The target is the sulfur carrier subunit of molybdopterin synthase from Betaproteobacteria, a small protein involved in making the molybdenum cofactor. Its binding site spans a helix, a strand surface and nearby loops, including the C-terminal tail.

Target sequence: MPKINLRLFALLREQTGVDRESLQTSAQSVAALRAELVQRGGAWASLQESARFKAAINQTLAGEDHAIQDGDEVAFFPPVTGG

The binder is an antibody Fv, starting from: VH: EVQLVQSGAEVKKPGASVKVSCKASGYTITDYYIYWVRQAPGQGLEWIGEILSVFNIKNFNEKFKSRATLTVDTSTSTAYLELSSLRSEDTAVYYCARDGIEEYWGQGTLVTVSS VL: DIQMTQSPSSLSASVGDRVTITCKASQNVSNYLAWFQQKPGKAPKGLIYSADKLSSGVPSRFSGSGSGTDFTLTISSLQPEDFATYYCQQSYDVPLTFGQGTKVEIK

The predicted pose of the binder on its target:
Amino acid sequence: MPKINLRLFALLREQTGVDRESLQTSAQSVAALRAELVQRGGAWASLQESARFKAAINQTLAGEDHAIQDGDEVAFFPPVTGG
Amino acid sequence: EVQLVQSGAEVKKPGASVKVSCKASGYTITDYYIYWVRQAPGQGLEWIGEILSVFNIKNFNEKFKSRATLTVDTSTSTAYLELSSLRSEDTAVYYCARDGIEEYWGQGTLVTVSS
Amino acid sequence: DIQMTQSPSSLSASVGDRVTITCKASQNVSNYLAWFQQKPGKAPKGLIYSADKLSSGVPSRFSGSGSGTDFTLTISSLQPEDFATYYCQQSYDVPLTFGQGTKVEIK
């Protein structure tokens, strides 16, 4: 299974309590990883709103269909402040 | 322990530019949005724009977009707002703020634009 | 732009009173609504985020409610330090916008 480095920013990192996490995942896309993380519950459920929590792969903005590869840094963050 | 300390008051003539600094301490400046708000004398709060510097994401109030520049210098942990083509209606206290469950605000910088 | 309209613009109240301030958005902002307190000569201070969640260190006499377009800030028992101007702010869409403010004064 691919292993990725998850990063969270802004209010999302405070609400989940996670800033960085090494994660083994079978998710092959941003959408699949988002769905996996949502299932953790709690503050992670907010990630379901993909318009409100954008993704980046290796510090480049990534769409929902973008592929995830072993060793990627995958970040989630709100596109605006507040919340 | 988180602090935002802003540069001192400025007096400018119409047509000039001003650059307000906001030095962050107690956290890593790239991890959070810094946003800018102004308040004209006796008036309410007006959002200017924001930056999340790790991804170079900037969002602006359209009113300011052509005249405002937001930057972050990570080596000094300092955010900057530059506003050009100043007019008298730009006279205000300018605040920087960091988002979060607890919000932190700078002390404000008075910018006065007069002939 | 999403317009935020607060009611009332000002009110007079006594220590111990229950105070209610409303904020109406011109379009749906879901729960992306915050409340701020500002005292003269000071920067605003965050009170409520996500419509109904208390910011860190905020006394439990403050509460927020609502979603969509209609939001309420309540102070259950007004204290001397609560005399200030209160602002709502939406963060649903750019530009982020504030209500015009509600001044709470001593009766």

Binder residues are marked HC (heavy chain) or LC (light chain), and unmarked residues belong to the target. Numbering runs sequentially along each chain and follows no antibody scheme. All structures and effects on binding here are computed, not measured. Each mutant is built on and compared with the baseline, the best design so far.

The first mutant changes HC valine 54 to tyrosine and HC isoleucine 101 to lysine, and is predicted to strengthen binding. In CDR-H2, the valine touches only Phe9, whereas the tyrosine also reaches Arg7, Gln59 and Glu73 and hydrogen-bonds to them. In CDR-H3, the lysine keeps the contacts with Leu11 and Glu14 and adds Gln15. Either swap could be responsible, and both enter the baseline.

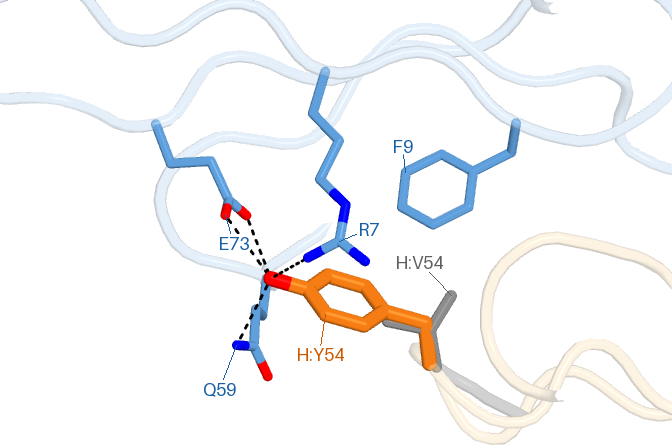
HC valine 54 to tyrosine beside Arg7, Phe9, Gln59 and Glu73, with the old side chain gray, the new one orange and target residues blue. Throughout, dashed lines are the polar contacts of just the one model drawn; the text follows the consensus of the predictions, so the two can differ.

With HC tyrosine 35 to leucine, computed binding goes up. The tyrosine in CDR-H1 lies against Thr81, while the leucine meets Val80 and Gly83. HC Gly100 and HC Trp105 also pick up tail contacts, although HC Tyr33 loses some. The smaller nonpolar side chain probably lets the tail settle more snugly. This swap is kept.

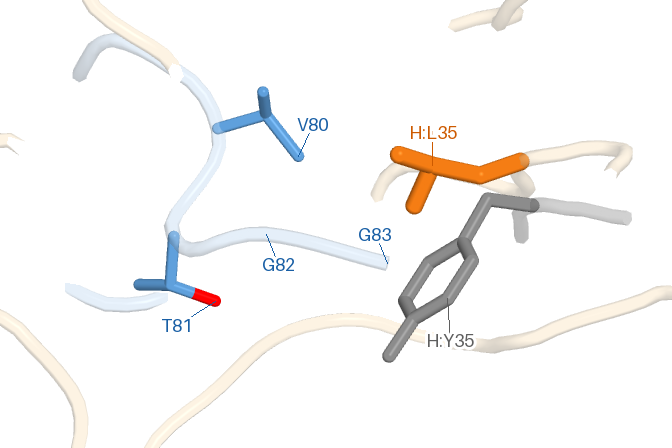
HC tyrosine 35 to leucine, with Val80, Thr81, Gly82 and Gly83.

Changing HC tyrosine 32 to leucine is predicted to weaken binding greatly. This CDR-H1 tyrosine rests against Ala10, Arg13 and Glu14 and hydrogen-bonds to the charged pair. Leucine still touches Ala10 and Glu14 but has no polar group to offer, so the helix appears to need more than nonpolar cover. The tyrosine stays.

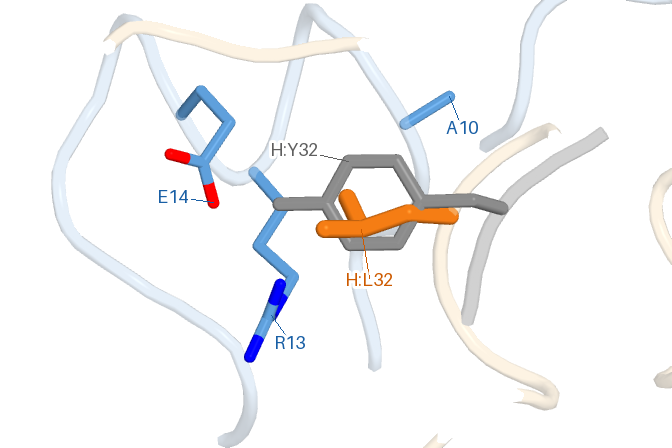
HC tyrosine 32 to leucine, with Ala10, Arg13 and Glu14.

The next mutant combines HC glutamate 103 to alanine, LC asparagine 31 to tyrosine and LC valine 94 to aspartate. Predicted affinity is higher. LC Tyr31 hydrogen-bonds to Glu49, where the asparagine had no lasting contact. HC position 103 only grazes the tail either way, though removing a negative charge near the target's terminal carboxylate may help. LC position 94 holds no stable contact before or after. The credit cannot be divided, and all three swaps carry forward.

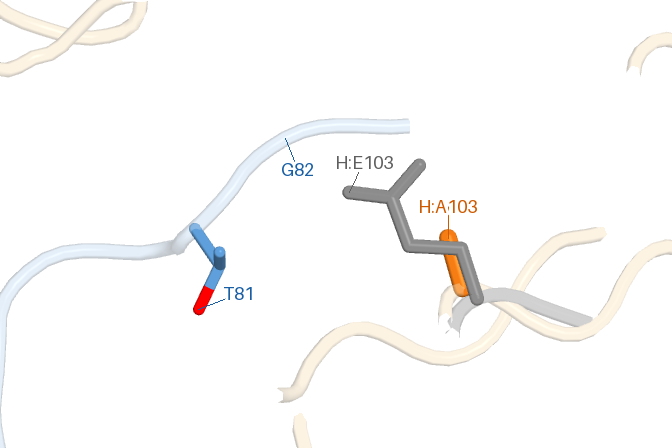
HC glutamate 103 to alanine, with Thr81 and Gly82.

Together, HC tyrosine 33 to phenylalanine, HC isoleucine 57 to leucine and HC arginine 98 to serine lower computed binding. Without its hydroxyl, HC position 33 loses the hydrogen bond to the Pro78 backbone, and the serine gives up a salt bridge with Glu14. HC Leu57 meets Phe77 just as isoleucine does, which makes the lost polar links the likelier cause. The baseline is unchanged.

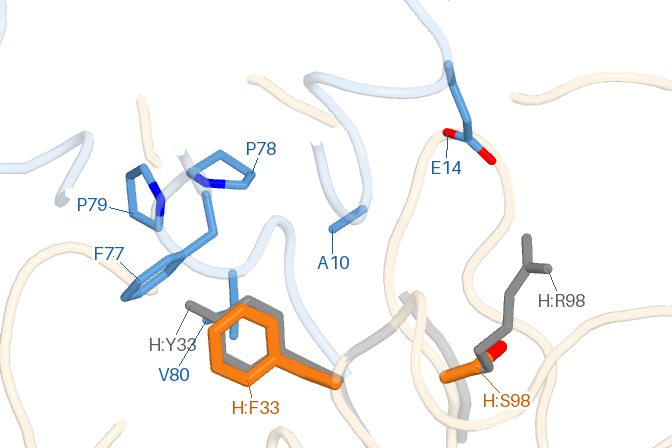
HC tyrosine 33 to phenylalanine and HC arginine 98 to serine, with Ala10, Glu14, Phe77, Pro78, Pro79 and Val80.

A mutant carrying HC tyrosine 54 to valine, HC lysine 101 to valine and LC aspartate 94 to valine has much lower predicted affinity. HC Val54 retreats to Phe9 alone, abandoning Arg7, Gln59 and Glu73, while HC Val101 falls short of Gln15. LC position 94 remains out of steady contact. This supports the value of the earlier HC 54 and 101 pair without separating them, and the mutant is dropped.

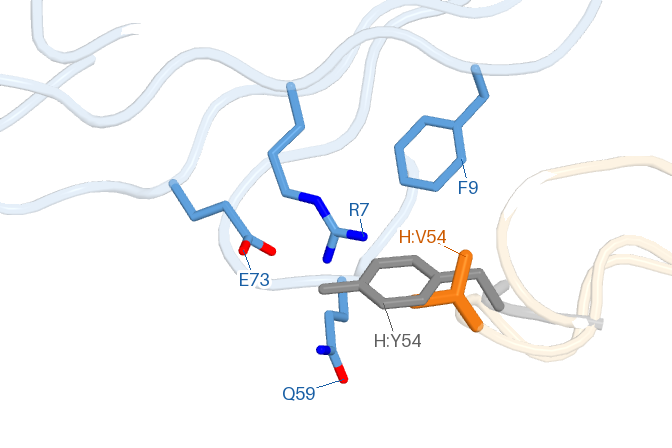
HC tyrosine 54 to valine, with Arg7, Phe9, Gln59 and Glu73.

Combining HC aspartate 31 to serine, HC tyrosine 33 to phenylalanine and HC aspartate 99 to glycine is predicted to diminish binding sharply. In the baseline, HC Asp31 forms salt bridges with Arg7 and Arg13, HC Tyr33 bonds to Pro78, and HC Asp99 bonds to Thr81. The swaps remove all those side-chain polar groups. The mutant cannot be placed reliably on the target, so its contacts are unknown, and it is discarded.

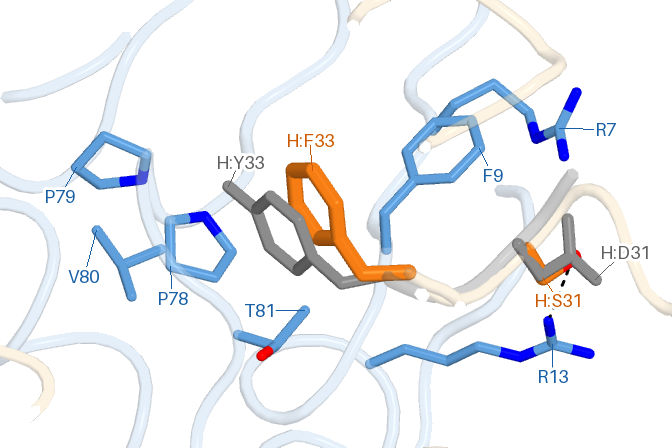
HC aspartate 31 to serine and HC tyrosine 33 to phenylalanine, with Arg7, Phe9, Arg13 and Pro78 through Thr81.

For HC phenylalanine 55 to tyrosine, computed binding goes down. Both rings sit among Phe9, Ala56, Gln59, Ala75 and Phe77, and the tyrosine even adds a hydrogen bond to Glu73. Elsewhere, however, HC Leu35 and HC Asp99 lose tail contacts. Burying a hydroxyl in this mostly nonpolar patch may cost more than the bond returns, though the contacts leave the cause uncertain. Phenylalanine is retained.

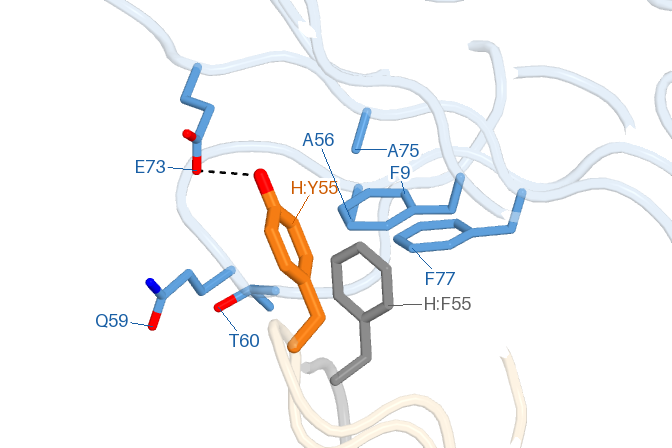
HC phenylalanine 55 to tyrosine, with Phe9, Ala56, Gln59, Glu73, Ala75 and Phe77.

Next come HC leucine 35 to aspartate, LC tyrosine 32 to threonine and LC serine 50 to threonine, which leave predicted affinity far lower. The aspartate only brushes the tail that leucine cradles, and brings a negative charge near the terminus. LC Thr32 loses the tyrosine's hydrogen bond to Glu49 and its close fit against Arg52 and Pro79. LC position 50 is marginal in both forms, so the other swaps probably matter more. None is kept.

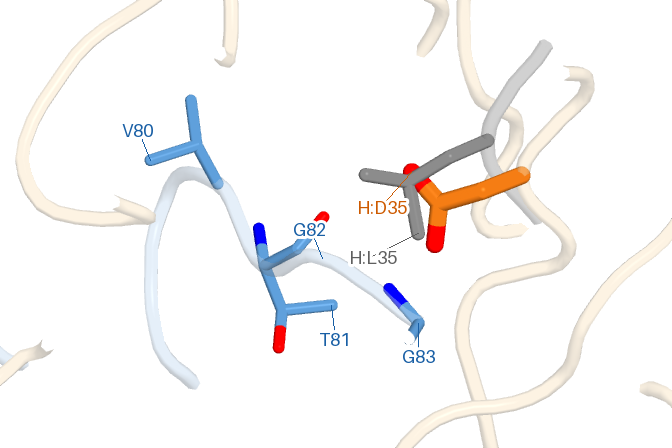
HC leucine 35 to aspartate, with Val80, Thr81, Gly82 and Gly83.

Swapping HC aspartate 99 to phenylalanine, HC glycine 100 to arginine and LC tyrosine 32 to phenylalanine is predicted to weaken binding severely. No trustworthy bound arrangement emerges. The side chains that bond to Thr81 and Glu49 lose their polar groups, and the bulky CDR-H3 replacements may crowd the tail, but neither explanation can be checked. The baseline stands.

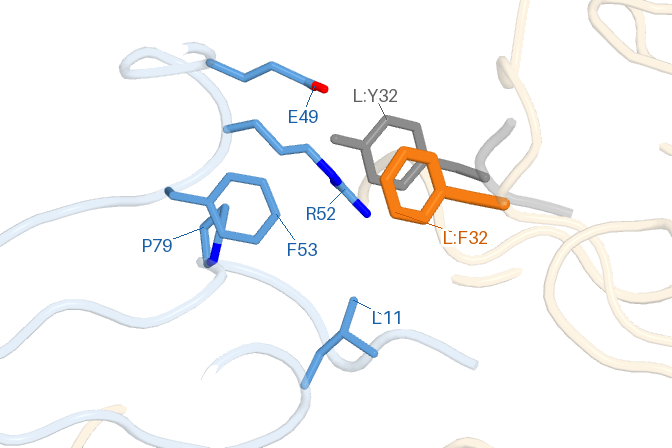
LC tyrosine 32 to phenylalanine, with Leu11, Glu49, Arg52, Phe53 and Pro79.

HC alanine 97 to tryptophan leaves computed binding about the same. The alanine touches Gly83, and the tryptophan touches Gly82 instead. HC Asp99 and HC Gly100 gain hydrogen bonds to the backbone of the tail's end, while HC Leu35 loses its hold there. The flexible tail seems to trade one set of contacts for another, and alanine remains.

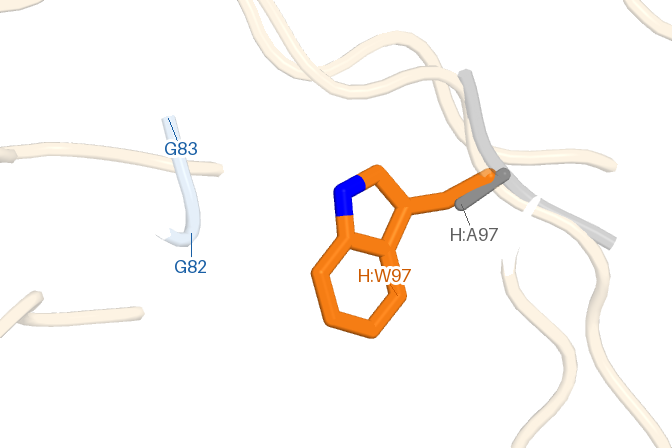
HC alanine 97 to tryptophan, with Gly82 and Gly83.

Pairing HC tyrosine 54 to arginine with HC alanine 97 to threonine is predicted to diminish binding. The arginine forms a salt bridge with Glu73 but also puts its positive charge close to Arg7. Neutral tyrosine can bond to both, which plausibly suits this mixed-charge surface better. HC Thr97 preserves the Gly83 contact. Neither swap is adopted.

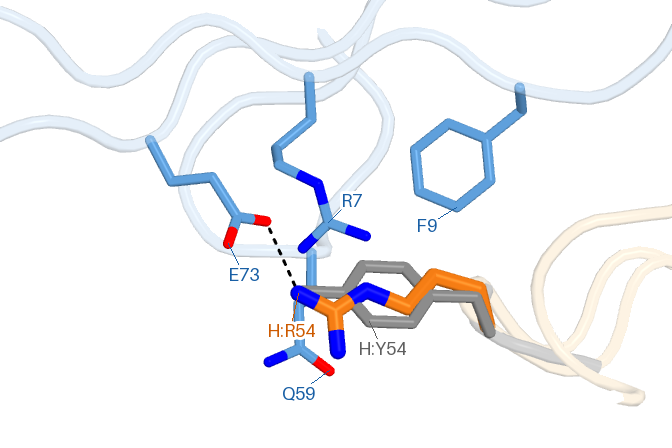
HC tyrosine 54 to arginine, with Arg7, Phe9, Gln59 and Glu73.

With HC tyrosine 33 to histidine, HC aspartate 99 to glutamate and HC lysine 101 to arginine, computed binding falls steeply. The histidine bonds to the backbone of Pro78 and Pro79 but no longer covers Ala10 or Val80. The glutamate loses the hydrogen bonds to Thr81, and the arginine holds Glu14 while releasing Leu11 and Gln15. HC Leu35 also slips from its usual partners, suggesting a displaced tail. The mutant is set aside.

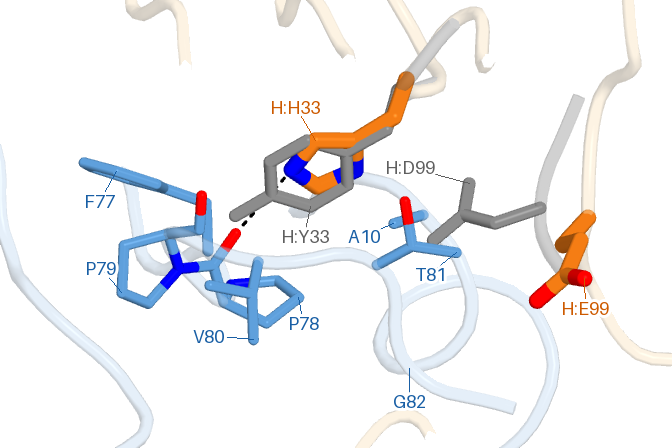
HC tyrosine 33 to histidine and HC aspartate 99 to glutamate, with Ala10, Phe77 and Pro78 through Gly82.

Predicted affinity is lower for HC leucine 35 to threonine plus HC tyrosine 54 to phenylalanine. The shorter threonine keeps Gly83 but loses Val80 and Gly82. The phenylalanine still lies against Arg7, Phe9 and Gln59, yet cannot make the tyrosine's hydrogen bonds. Either loss could explain the result, and the baseline holds.

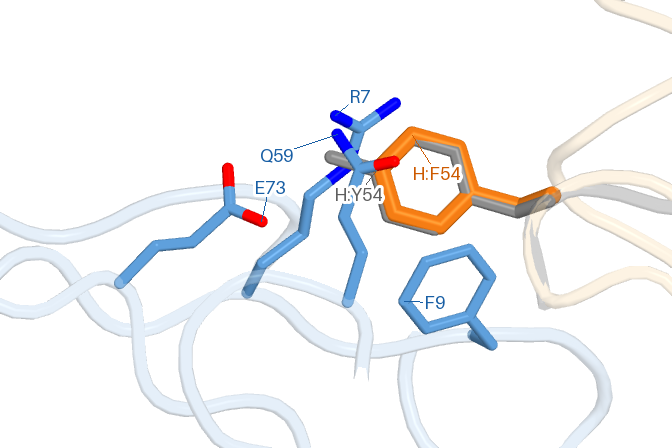
HC tyrosine 54 to phenylalanine, with Arg7, Phe9, Gln59 and Glu73.

HC aspartate 99 to glutamate, together with LC aspartate 93 to glutamate, is predicted to weaken binding. HC Glu99 bonds to the Thr81 side chain but no longer to its backbone, and LC Glu93 loses the salt bridge with Arg52. Since the charges are unchanged, the extra length probably misplaces the carboxylates. Both aspartates stay.

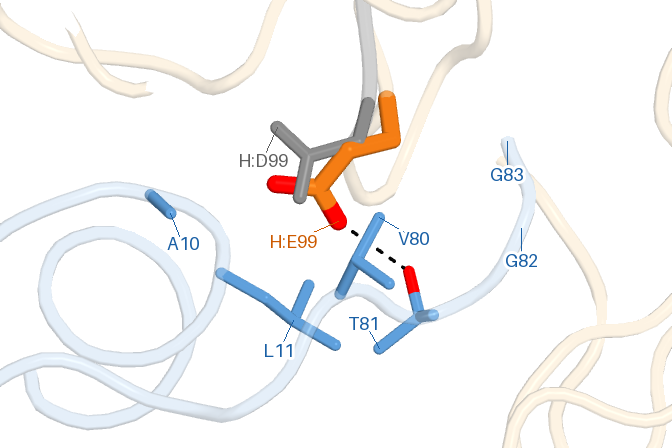
HC aspartate 99 to glutamate, with Ala10, Leu11 and Val80 through Gly83.

The best design overall carries HC Leu35, HC Tyr54, HC Lys101, HC Ala103, LC Tyr31 and LC Asp94. Its interface is modelled with confidence, and its predicted binding is far stronger than that of the starting antibody.

Final sequence: VH: EVQLVQSGAEVKKPGASVKVSCKASGYTITDYYILWVRQAPGQGLEWIGEILSYFNIKNFNEKFKSRATLTVDTSTSTAYLELSSLRSEDTAVYYCARDGKEAYWGQGTLVTVSS VL: DIQMTQSPSSLSASVGDRVTITCKASQNVSYYLAWFQQKPGKAPKGLIYSADKLSSGVPSRFSGSGSGTDFTLTISSLQPEDFATYYCQQSYDDPLTFGQGTKVEIK

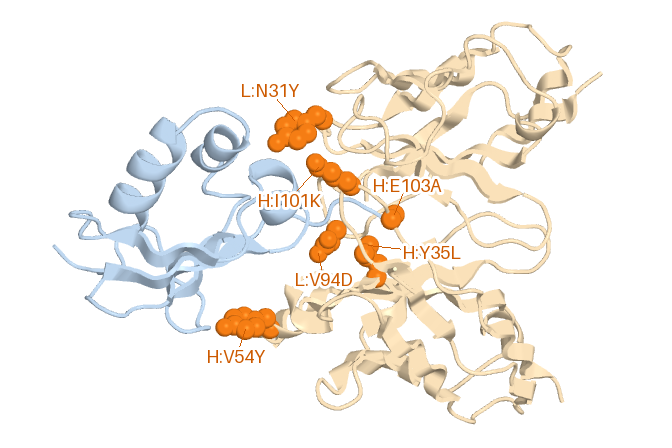
The final complex, with the target pale blue, the binder pale orange and side chains that differ from the start as orange spheres.

The predictions favor a binder that encloses the target's tail while gripping its helix and strands. At the tail, they favor nonpolar leucine at HC 35, tyrosine at HC 33 and a short aspartate at HC 99. Along the helix, they favor the hydrogen-bonding HC Tyr32, flanked by HC Asp31, HC Arg98 and HC Lys101. On the strands, HC 54 suits a tyrosine that bonds to both charges, while HC 55 suits a plain phenyl ring. LC Tyr31, LC Tyr32 and LC Asp93 complement Glu49 and Arg52.

The single swaps give the firmest evidence, for HC Tyr32, HC Leu35 and HC Phe55, while the other preferences are inferred from combinations. The predictions argue against stripping hydroxyls from the bonding tyrosines, adding one at HC 55, lengthening the contacting aspartates, and placing a negative charge at HC 35 or a positive one beside Arg7.